Target, a DUF3806 domain-containing protein from Planctomycetes bacterium TBK1r: MKPKFSQPNQAEQEWIAKSIAHARSLIAASDPDGDACDMTPGVLDVAYRQWLTNGTDINEQANDVVHAIGFAFGQFLVDNDEFEWTLVTDQFGTDLGVRALPSMGDVLVCPASMVAKRWETKETDFLVPMYRAVIDQRDSVRKSWESKETKPWWKPW

Starting design, a 63-residue minibinder: VSFDDLDPYAFPNADLYGRYPRSLLEEALRRAAERGARVLALIDEDDDDVYFRLEIDPRWYRR

In silico complex, binder last:
Amino acid sequence: MKPKFSQPNQAEQEWIAKSIAHARSLIAASDPDGDACDMTPGVLDVAYRQWLTNGTDINEQANDVVHAIGFAFGQFLVDNDEFEWTLVTDQFGTDLGVRALPSMGDVLVCPASMVAKRWETKETDFLVPMYRAVIDQRDSVRKSWESKETKPWWKPW
Amino acid sequence: VSFDDLDPYAFPNADLYGRYPRSLLEEALRRAAERGARVLALIDEDDDDVYFRLEIDPRWYRR
Repeated sequence: MKPKFSQPNQAEQEWIAKSIAHARSLIAASDPDGDACDMTPGVLDVAYRQWLTNGTDINEQANDVVHAIGFAFGQFLVDNDEFEWTLVTDQFGTDLGVRALPSMGDVLVCPASMVAKRWETKETDFLVPMYRAVIDQRDSVRKSWESKETKPWWKPW
Repeated sequence: VSFDDLDPYAFPNADLYGRYPRSLLEEALRRAAERGARVLALIDEDDDDVYFRLEIDPRWYRR
């Protein structure tokens, strides 16, 4: 079953916003200087690591923190790389994701699932490299479609 | 869709999807592996495109 995409409804949009507000609280707790809340992958990595290392009741909080960090990472892609929020449904279930514009390379990130996996393995400091991987894979997908549409026989090599 | 329908643990192994042309399937698998990605699933093999569910090793992208 191919993935089906639809726009998030109002409740889903509110959930995204609430989760991002939670991410700002995690960032503030990890950086007492209170710098501007740039929610870059690097800042999110620090906030997540500090929560995992120094937090209390982390098992009870994990689902909310996974969504906070994941949706903030997703929003960074939306704000900086022309990704768009979408629901995705396939044979494995339904999730919120961010999808690149097709012309830039049709990739989808399910950011809560991505963070949840690292919660289960207790990994930290994965968001910066994951951002690089997302952009690299987006460019790879775009090039694959360009190769299909333009036969390279006209290139010297 | 309700919040109860949105369970990230329903997708515990996937980091991202990529939509690739079916005619380049073997090359796409090779390129994904060269970039530190492991293919977890191929979705809907009967069309002109294939959706790969991918797992990324972030250690490959450190530095």

The site spanned several target helices and a strand containing Val107, Leu108 and Val109, which paired with the binder's first strand. Binder loops reached toward the target's Trp15, Ala116 and Pro129. All structures and binding effects here were computed, and none was measured.

Each mutant was made from the working design, the best so far, and compared with it. Changed residues belong to the binder, and their partners belong to the target unless stated otherwise.

## Mutant 1: Leu24 to Asp

Leu24, in a loop, rested against the target's Ser144. Changing it to Asp seemed not to matter for predicted binding. Asp hydrogen-bonded to the same serine, as did the binder's Arg31, while the binder's Leu16 lost touch with Val109. These gains and losses may have balanced.

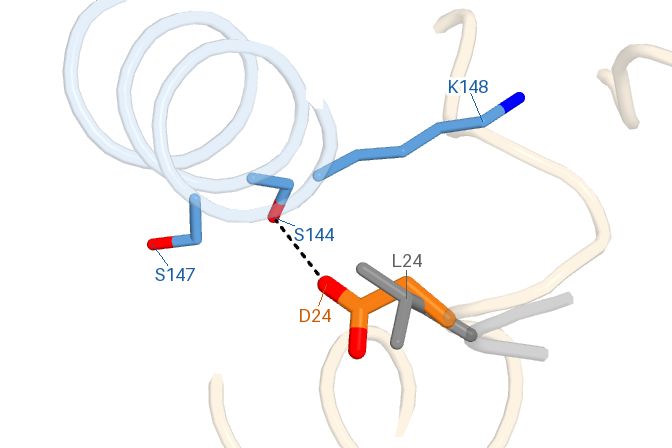
Leu24 to Asp beside Ser144, Ser147 and Lys148, with the old side chain gray, the new one orange and target residues blue. Dashes in these pictures mark polar contacts in a single prediction; the text follows the consensus of the predictions, so the two can differ.

## Mutant 2: Pro58 to Trp

Pro58, in a late loop, lay against the target's Phe126 and Pro129. With Trp there, the predicted interface was far worse, and no reliable binding pose emerged. Proline is compact and restrains the backbone, so a large indole may have disturbed both fit and loop shape.

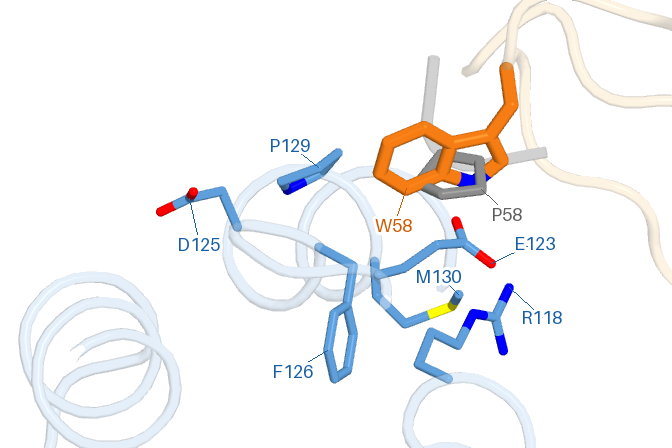
Pro58 to Trp, overlaid on the working design's pose, near Arg118, Phe126, Pro129 and Met130.

## Mutant 3: Tyr9 to Gln and Pro21 to Asp

Tyr9, in a loop, touched the target's Ala116 and Glu120, while Pro21, on the first strand, met Ser144, Trp145 and Lys148. The computed effect of substituting Gln and Asp was unfavorable, and the binder's placement became uncertain. Both changes replaced packing rings with polar groups, but neither could be blamed individually.

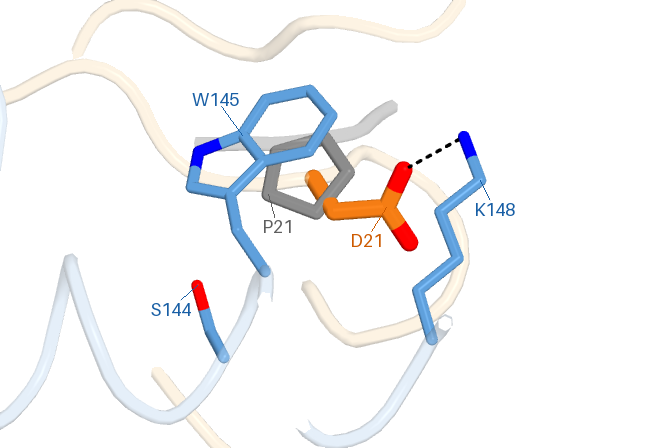
Pro21 to Asp beside Ser144, Trp145 and Lys148.

## Mutant 4: Tyr17 to Asn

Tyr17, on the first strand, packed against the target's Pro3, Asp90 and Leu108. It also hydrogen-bonded to Asp90 and paired backbones with Leu108. When Asn took its place, predicted affinity fell sharply, leaving no dependable pose. A short polar amide probably could not cover the nonpolar surfaces of Pro3 and Leu108.

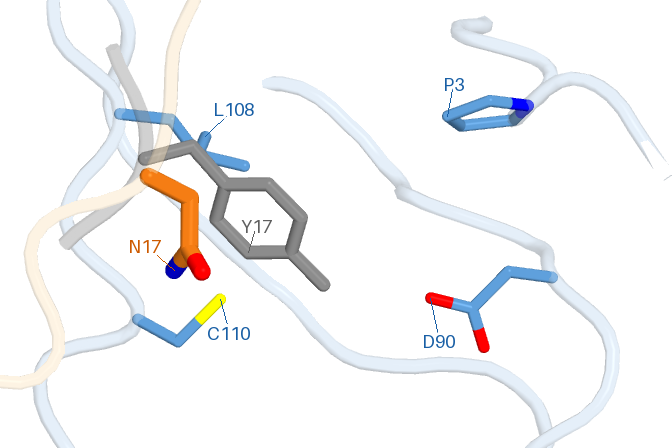
Tyr17 to Asn among Pro3, Asp90, Leu108 and Cys110.

## Mutant 5: Ala14 to Ile and Leu16 to Asn

Ala14, in a loop, only grazed the target's Ser113, whereas Leu16, on the first strand, nestled against Val107, Val109 and Gln137. According to the model, Ile and Asn together likely diminished binding, and the complex was poorly defined. Placing an amide beside valines may have been costly, although the bulk of Ile could also have contributed.

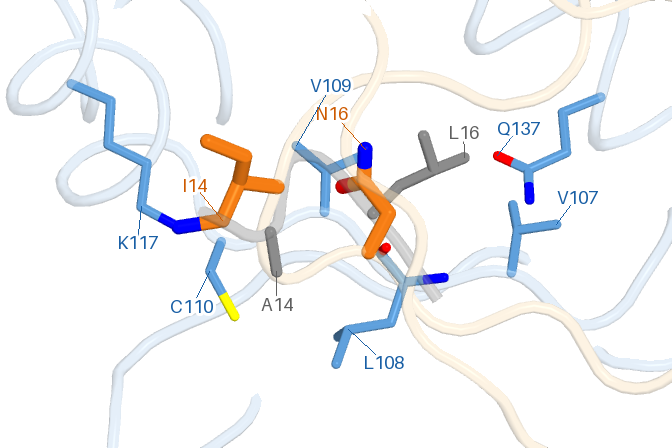
Ala14 to Ile and Leu16 to Asn near Val107, Val109, Lys117 and Gln137.

## Mutant 6: Leu16 to Tyr

Leu16 was next changed alone, placing Tyr by the target's Val107, Val109 and Gln137. Introduced into the binder, Tyr compromised predicted affinity and gave no trustworthy pose. The space between the target's strand and helix may have been too tight for an aromatic ring.

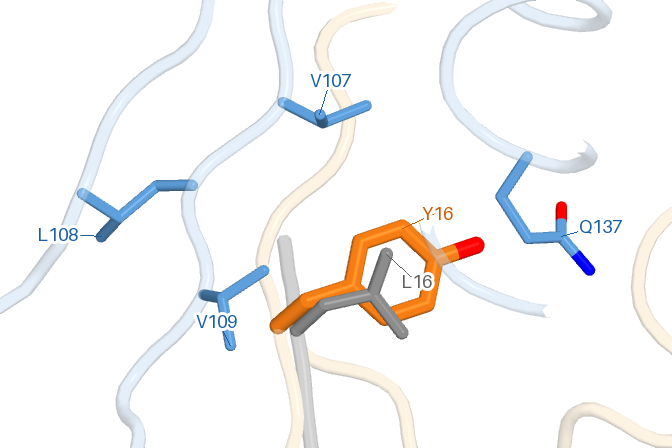
Leu16 to Tyr beside Val107, Leu108, Val109 and Gln137.

## Mutant 7: Tyr61 to Arg

Tyr61, in the final loop, lay along the target's helix at Pro129, Arg132, Ala133 and Asp136. It hydrogen-bonded to Asp136 and, through its backbone, to Arg132. Changing it to Arg seemed to hurt modelled binding, and the pose was unresolved. Arg could in principle pair with Asp136, but it probably packed less well and brought positive charge near Arg132.

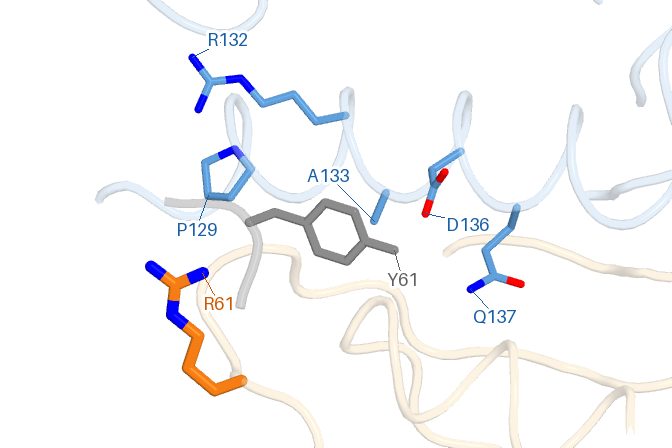
Tyr61 to Arg, overlaid on the working design's pose, near Pro129, Arg132, Ala133 and Asp136.

## Mutant 8: Leu16 to Glu

Here Glu replaced Leu16 against the target's Val107, Val109 and Gln137. The predicted interface was worse than the working design's, with no secure placement. A carboxylate pays heavily for leaving water, and this largely nonpolar patch probably offered little in return.

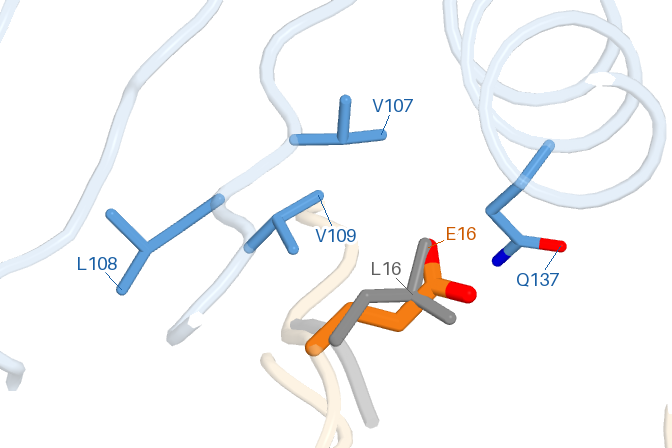
Leu16 to Glu beside Val107, Leu108, Val109 and Gln137.

## Mutant 9: Glu55 to Phe

Glu55, on the third strand, formed a salt bridge with the target's Lys117. The computed effect of Phe was unfavorable, and its contacts could not be assigned reliably. Removing an acid from beside Lys117 and nearby Arg118 plausibly cost useful charge complementarity.

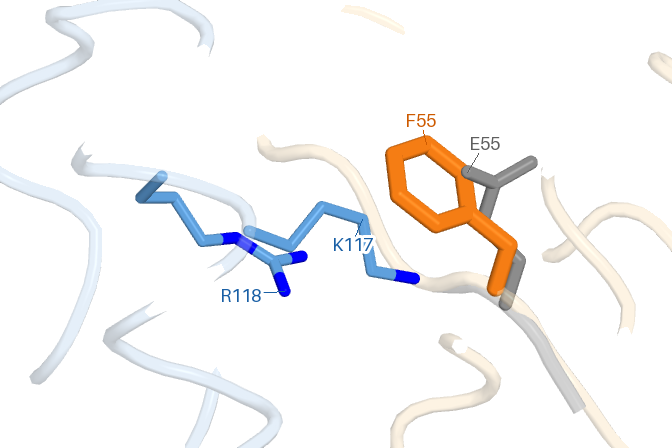
Glu55 to Phe near Lys117 and Arg118.

## Mutant 10: Arg31 to Tyr

Arg31, on the binder's helix, just brushed the target's Ser140. When Tyr went in, predicted affinity rose, and this mutant became the working design.

The ring packed against Asp136, Gln137 and Ser140, and Tyr hydrogen-bonded to Asp136. The binder's Tyr20 gained a hydrogen bond to Ser140, while its Leu16 and Arg35 lost packing against Val109 and Asp136, respectively. A rigid ring with a polar tip apparently suited this polar helix face better than a flexible chain.

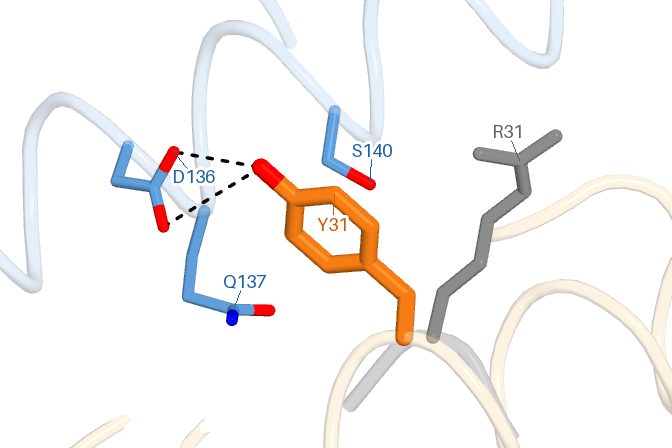
Arg31 to Tyr beside Asp136, Gln137 and Ser140.

## Mutant 11: Asp49 to Asn

Asp49, on the third strand, made a salt bridge with the target's Lys2 and touched Trp145. By the model's account, Asn likely had no effect on binding, and it was not kept. The bridge vanished, contact with Trp145 became marginal, and the binder's Ile43 slipped off Lys2. This charge pair near the target's terminus evidently contributed little.

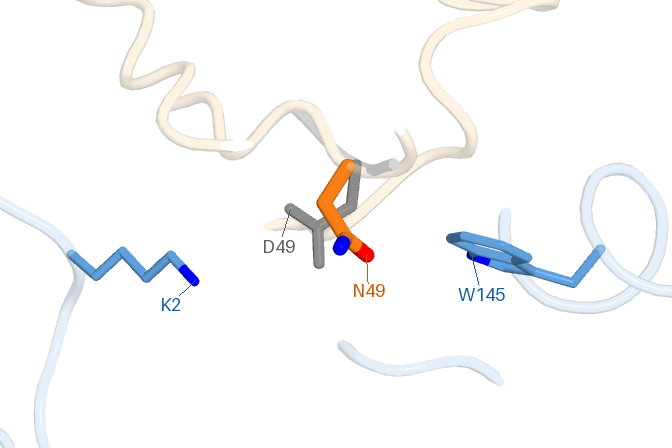
Asp49 to Asn near Lys2 and Trp145.

## Mutant 12: Pro58 to Trp, with Tyr31 present

Pro58 still lay against the target's Phe126 and Pro129. Introduced into the updated binder, Trp severely compromised predicted affinity and again gave no convincing pose. The repeat suggested a local problem of size or loop shape that Tyr31 could not offset.

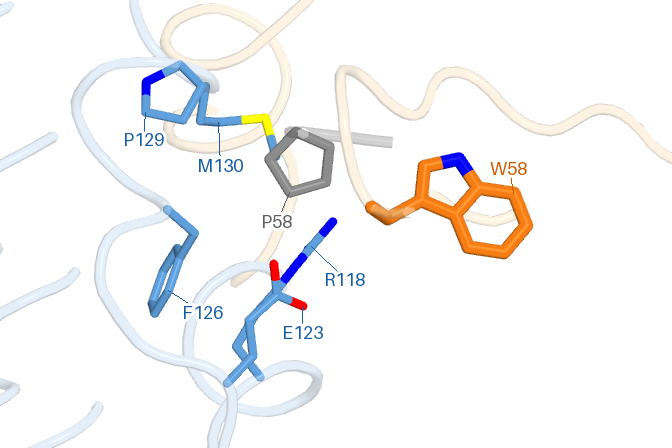
Pro58 to Trp, overlaid on the working design's pose, near Arg118, Glu123, Phe126 and Pro129.

## Mutant 13: Asn13 to Gln

Asn13, in the loop before the first strand, hydrogen-bonded through its backbone to the target's Lys117. Gln seemed to make little difference to predicted binding, so Asn stayed. The longer amide retained that bond and added packing against Lys117, which apparently was worth little.

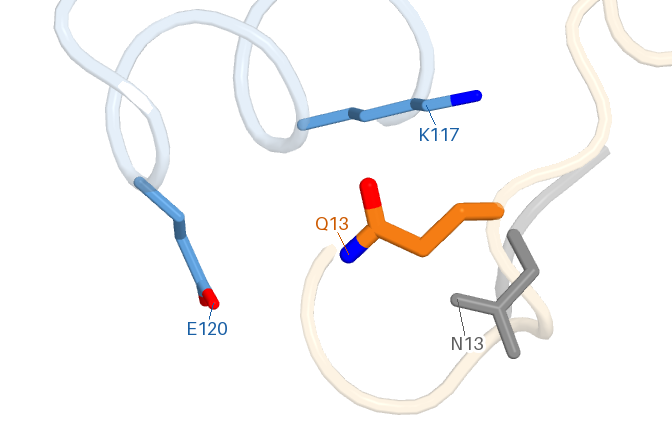
Asn13 to Gln near Lys117 and Glu120.

## Mutant 14: Asn13 to Phe

Asn13, with its backbone bond to the target's Lys117, was then changed to Phe. The predicted interface was far worse, and the binder had no well-supported position. A backbone contact alone did not explain this sensitivity to the side chain. Perhaps the loop accommodated a polar amide but was distorted by a bulky hydrophobic ring.

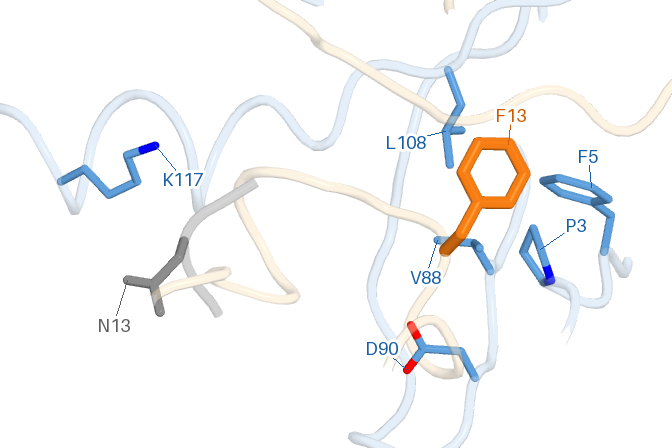
Asn13 to Phe, overlaid on the working design's pose, with Phe5, Val88, Asp90, Leu108 and Lys117.

## Mutant 15: Tyr61 to Arg, with Tyr31 present

Tyr61 still covered the target's Pro129, Arg132, Ala133 and Asp136. The computed effect of Arg on this background was strongly unfavorable, once more without a credible pose. Although the binder's Tyr31 now also engaged Asp136, it apparently could not stand in for the ring at position 61.

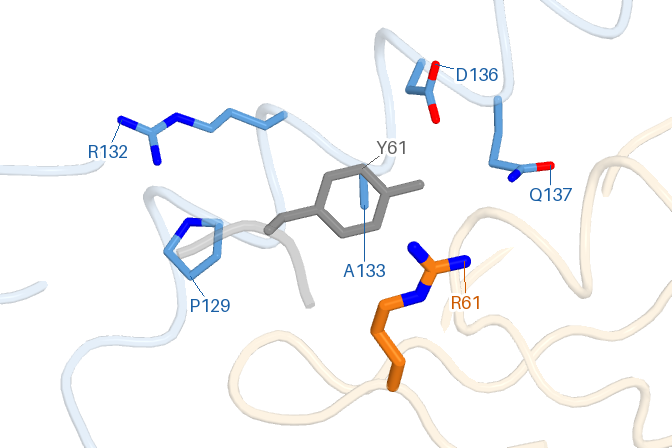
Tyr61 to Arg, overlaid on the working design's pose, beside Pro129, Arg132, Ala133 and Asp136.

## Mutant 16: Arg19 to Trp

Arg19, on the first strand, formed a salt bridge with the target's Asp106, and both packed against and made backbone hydrogen bonds with Asp106 and Trp145. When Trp replaced it, predicted affinity fell.

The backbone bonds survived, and the indole packed against Pro3, Phe5, Asp106 and Leu108. However, the salt bridge and the packing on Trp145 disappeared. The binder's Tyr17 also lost its bond to Asp90, and its Ile43 and Tyr51 left Lys2. The new packing seemingly did not repay these losses.

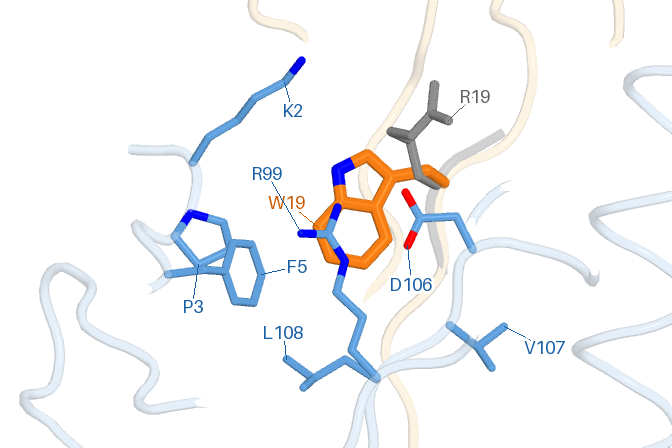
Arg19 to Trp near Pro3, Phe5, Asp106 and Leu108.

## Mutant 17: Leu16 to Ala

In the working design, Leu16 now touched the target's Val107, Val134 and Gln137. The model indicated that Ala likely left binding about the same, and Leu was retained.

Ala only skimmed Leu108 and Val109, but the binder's Asp15 gained a backbone hydrogen bond with Cys110, amid other shifts in packing. Closer strand pairing may have compensated for the smaller side chain. Given the Tyr and Glu results, avoiding excess bulk and charge seemed more important here than filling the space.

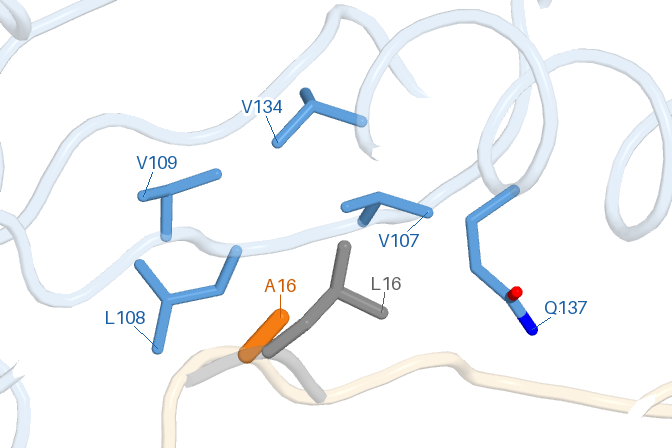
Leu16 to Ala among Val107, Leu108, Val109, Val134 and Gln137.

## Mutant 18: Tyr17 to Met

Tyr17 packed against the target's Pro3 and Leu108, hydrogen-bonded to Asp90 and paired backbones with Leu108. Introduced into the binder, Met improved predicted affinity and joined Tyr31 in the working design.

Met kept the packing and backbone pairing but gave up the bond to Asp90. Set beside the Asn result, this suggested that the position needed nonpolar coverage more than a hydrogen bond. The contacts did not explain the gain itself, though a flexible chain may have fitted more easily.

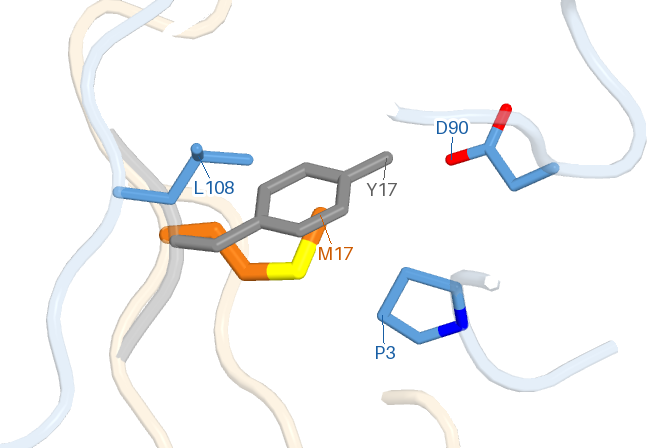
Tyr17 to Met beside Pro3, Asp90 and Leu108.

## Mutant 19: Tyr20 to Val and Tyr51 to Trp

Tyr20, on the first strand, hydrogen-bonded to the target's Gln137 and touched Val141. Tyr51, on the third strand, lay against Lys2 and Pro3. Changing them to Val and Trp seemed to help predicted binding greatly, and both were carried forward.

Val packed against Val141 and Ser144, and the binder's Phe52 also reached Val141. Trp covered Pro3, Phe5 and Arg99, although the binder's Arg19 now sat near the like charge of Arg99. The smaller residue may have let the helix settle closer while the indole buried more surface, but their contributions were not separated.

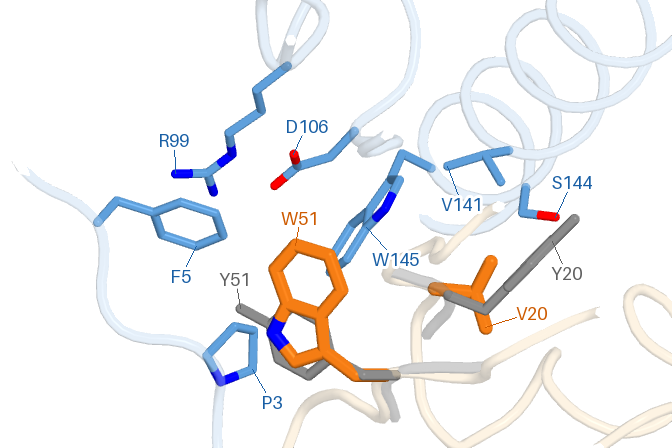
Tyr20 to Val and Tyr51 to Trp near Pro3, Phe5, Arg99, Val141 and Ser144.

## What the target favored

The best design combined Met17, Val20, Tyr31 and Trp51. Its interface was confidently modelled, and its predicted binding was far better than the starting design's.

Final design: VSFDDLDPYAFPNADLMGRVPRSLLEEALRYAAERGARVLALIDEDDDDVWFRLEIDPRWYRR

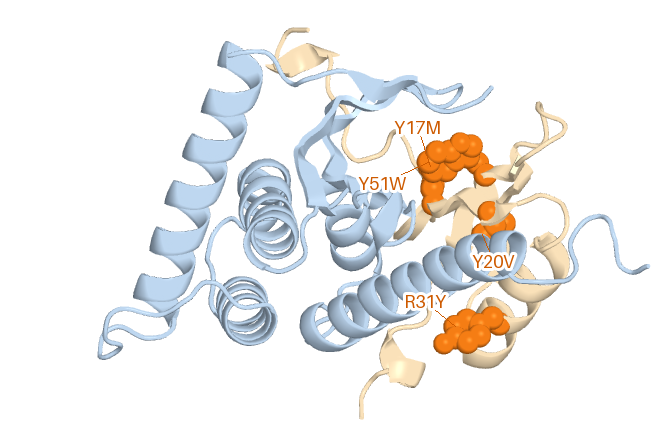
The whole final complex, with the target pale blue, the binder pale orange and the changed side chains as orange spheres.

The predictions favored a binder strand paired with the target's Asp106 and Leu108. Along it, position 16 suited a modest nonpolar side chain, Leu or Ala, and position 17 a long nonpolar one, with Met best of those tried. Val20 and Trp51 were favored as a pair, facing the target's Val141 and its Pro3 and Phe5, respectively.

Against the target's helix around Asp136, the predictions preferred Tyr at binder positions 31 and 61, with compact Pro58 by the target's Pro129. They also favored keeping the binder's Arg19 opposite Asp106 and its Glu55 opposite Lys117. Binder positions 24 and 49 tolerated the polar changes tried, and position 13 accepted either amide.

The modelled results argued against large aromatics at binder positions 13, 16, 19, 55 and 58, an acid at 16, a short polar residue at 17 and Arg at 61. Aromatic rings were favored where the target appeared to offer them an accessible surface, without crowding the paired strands or displacing a useful charge.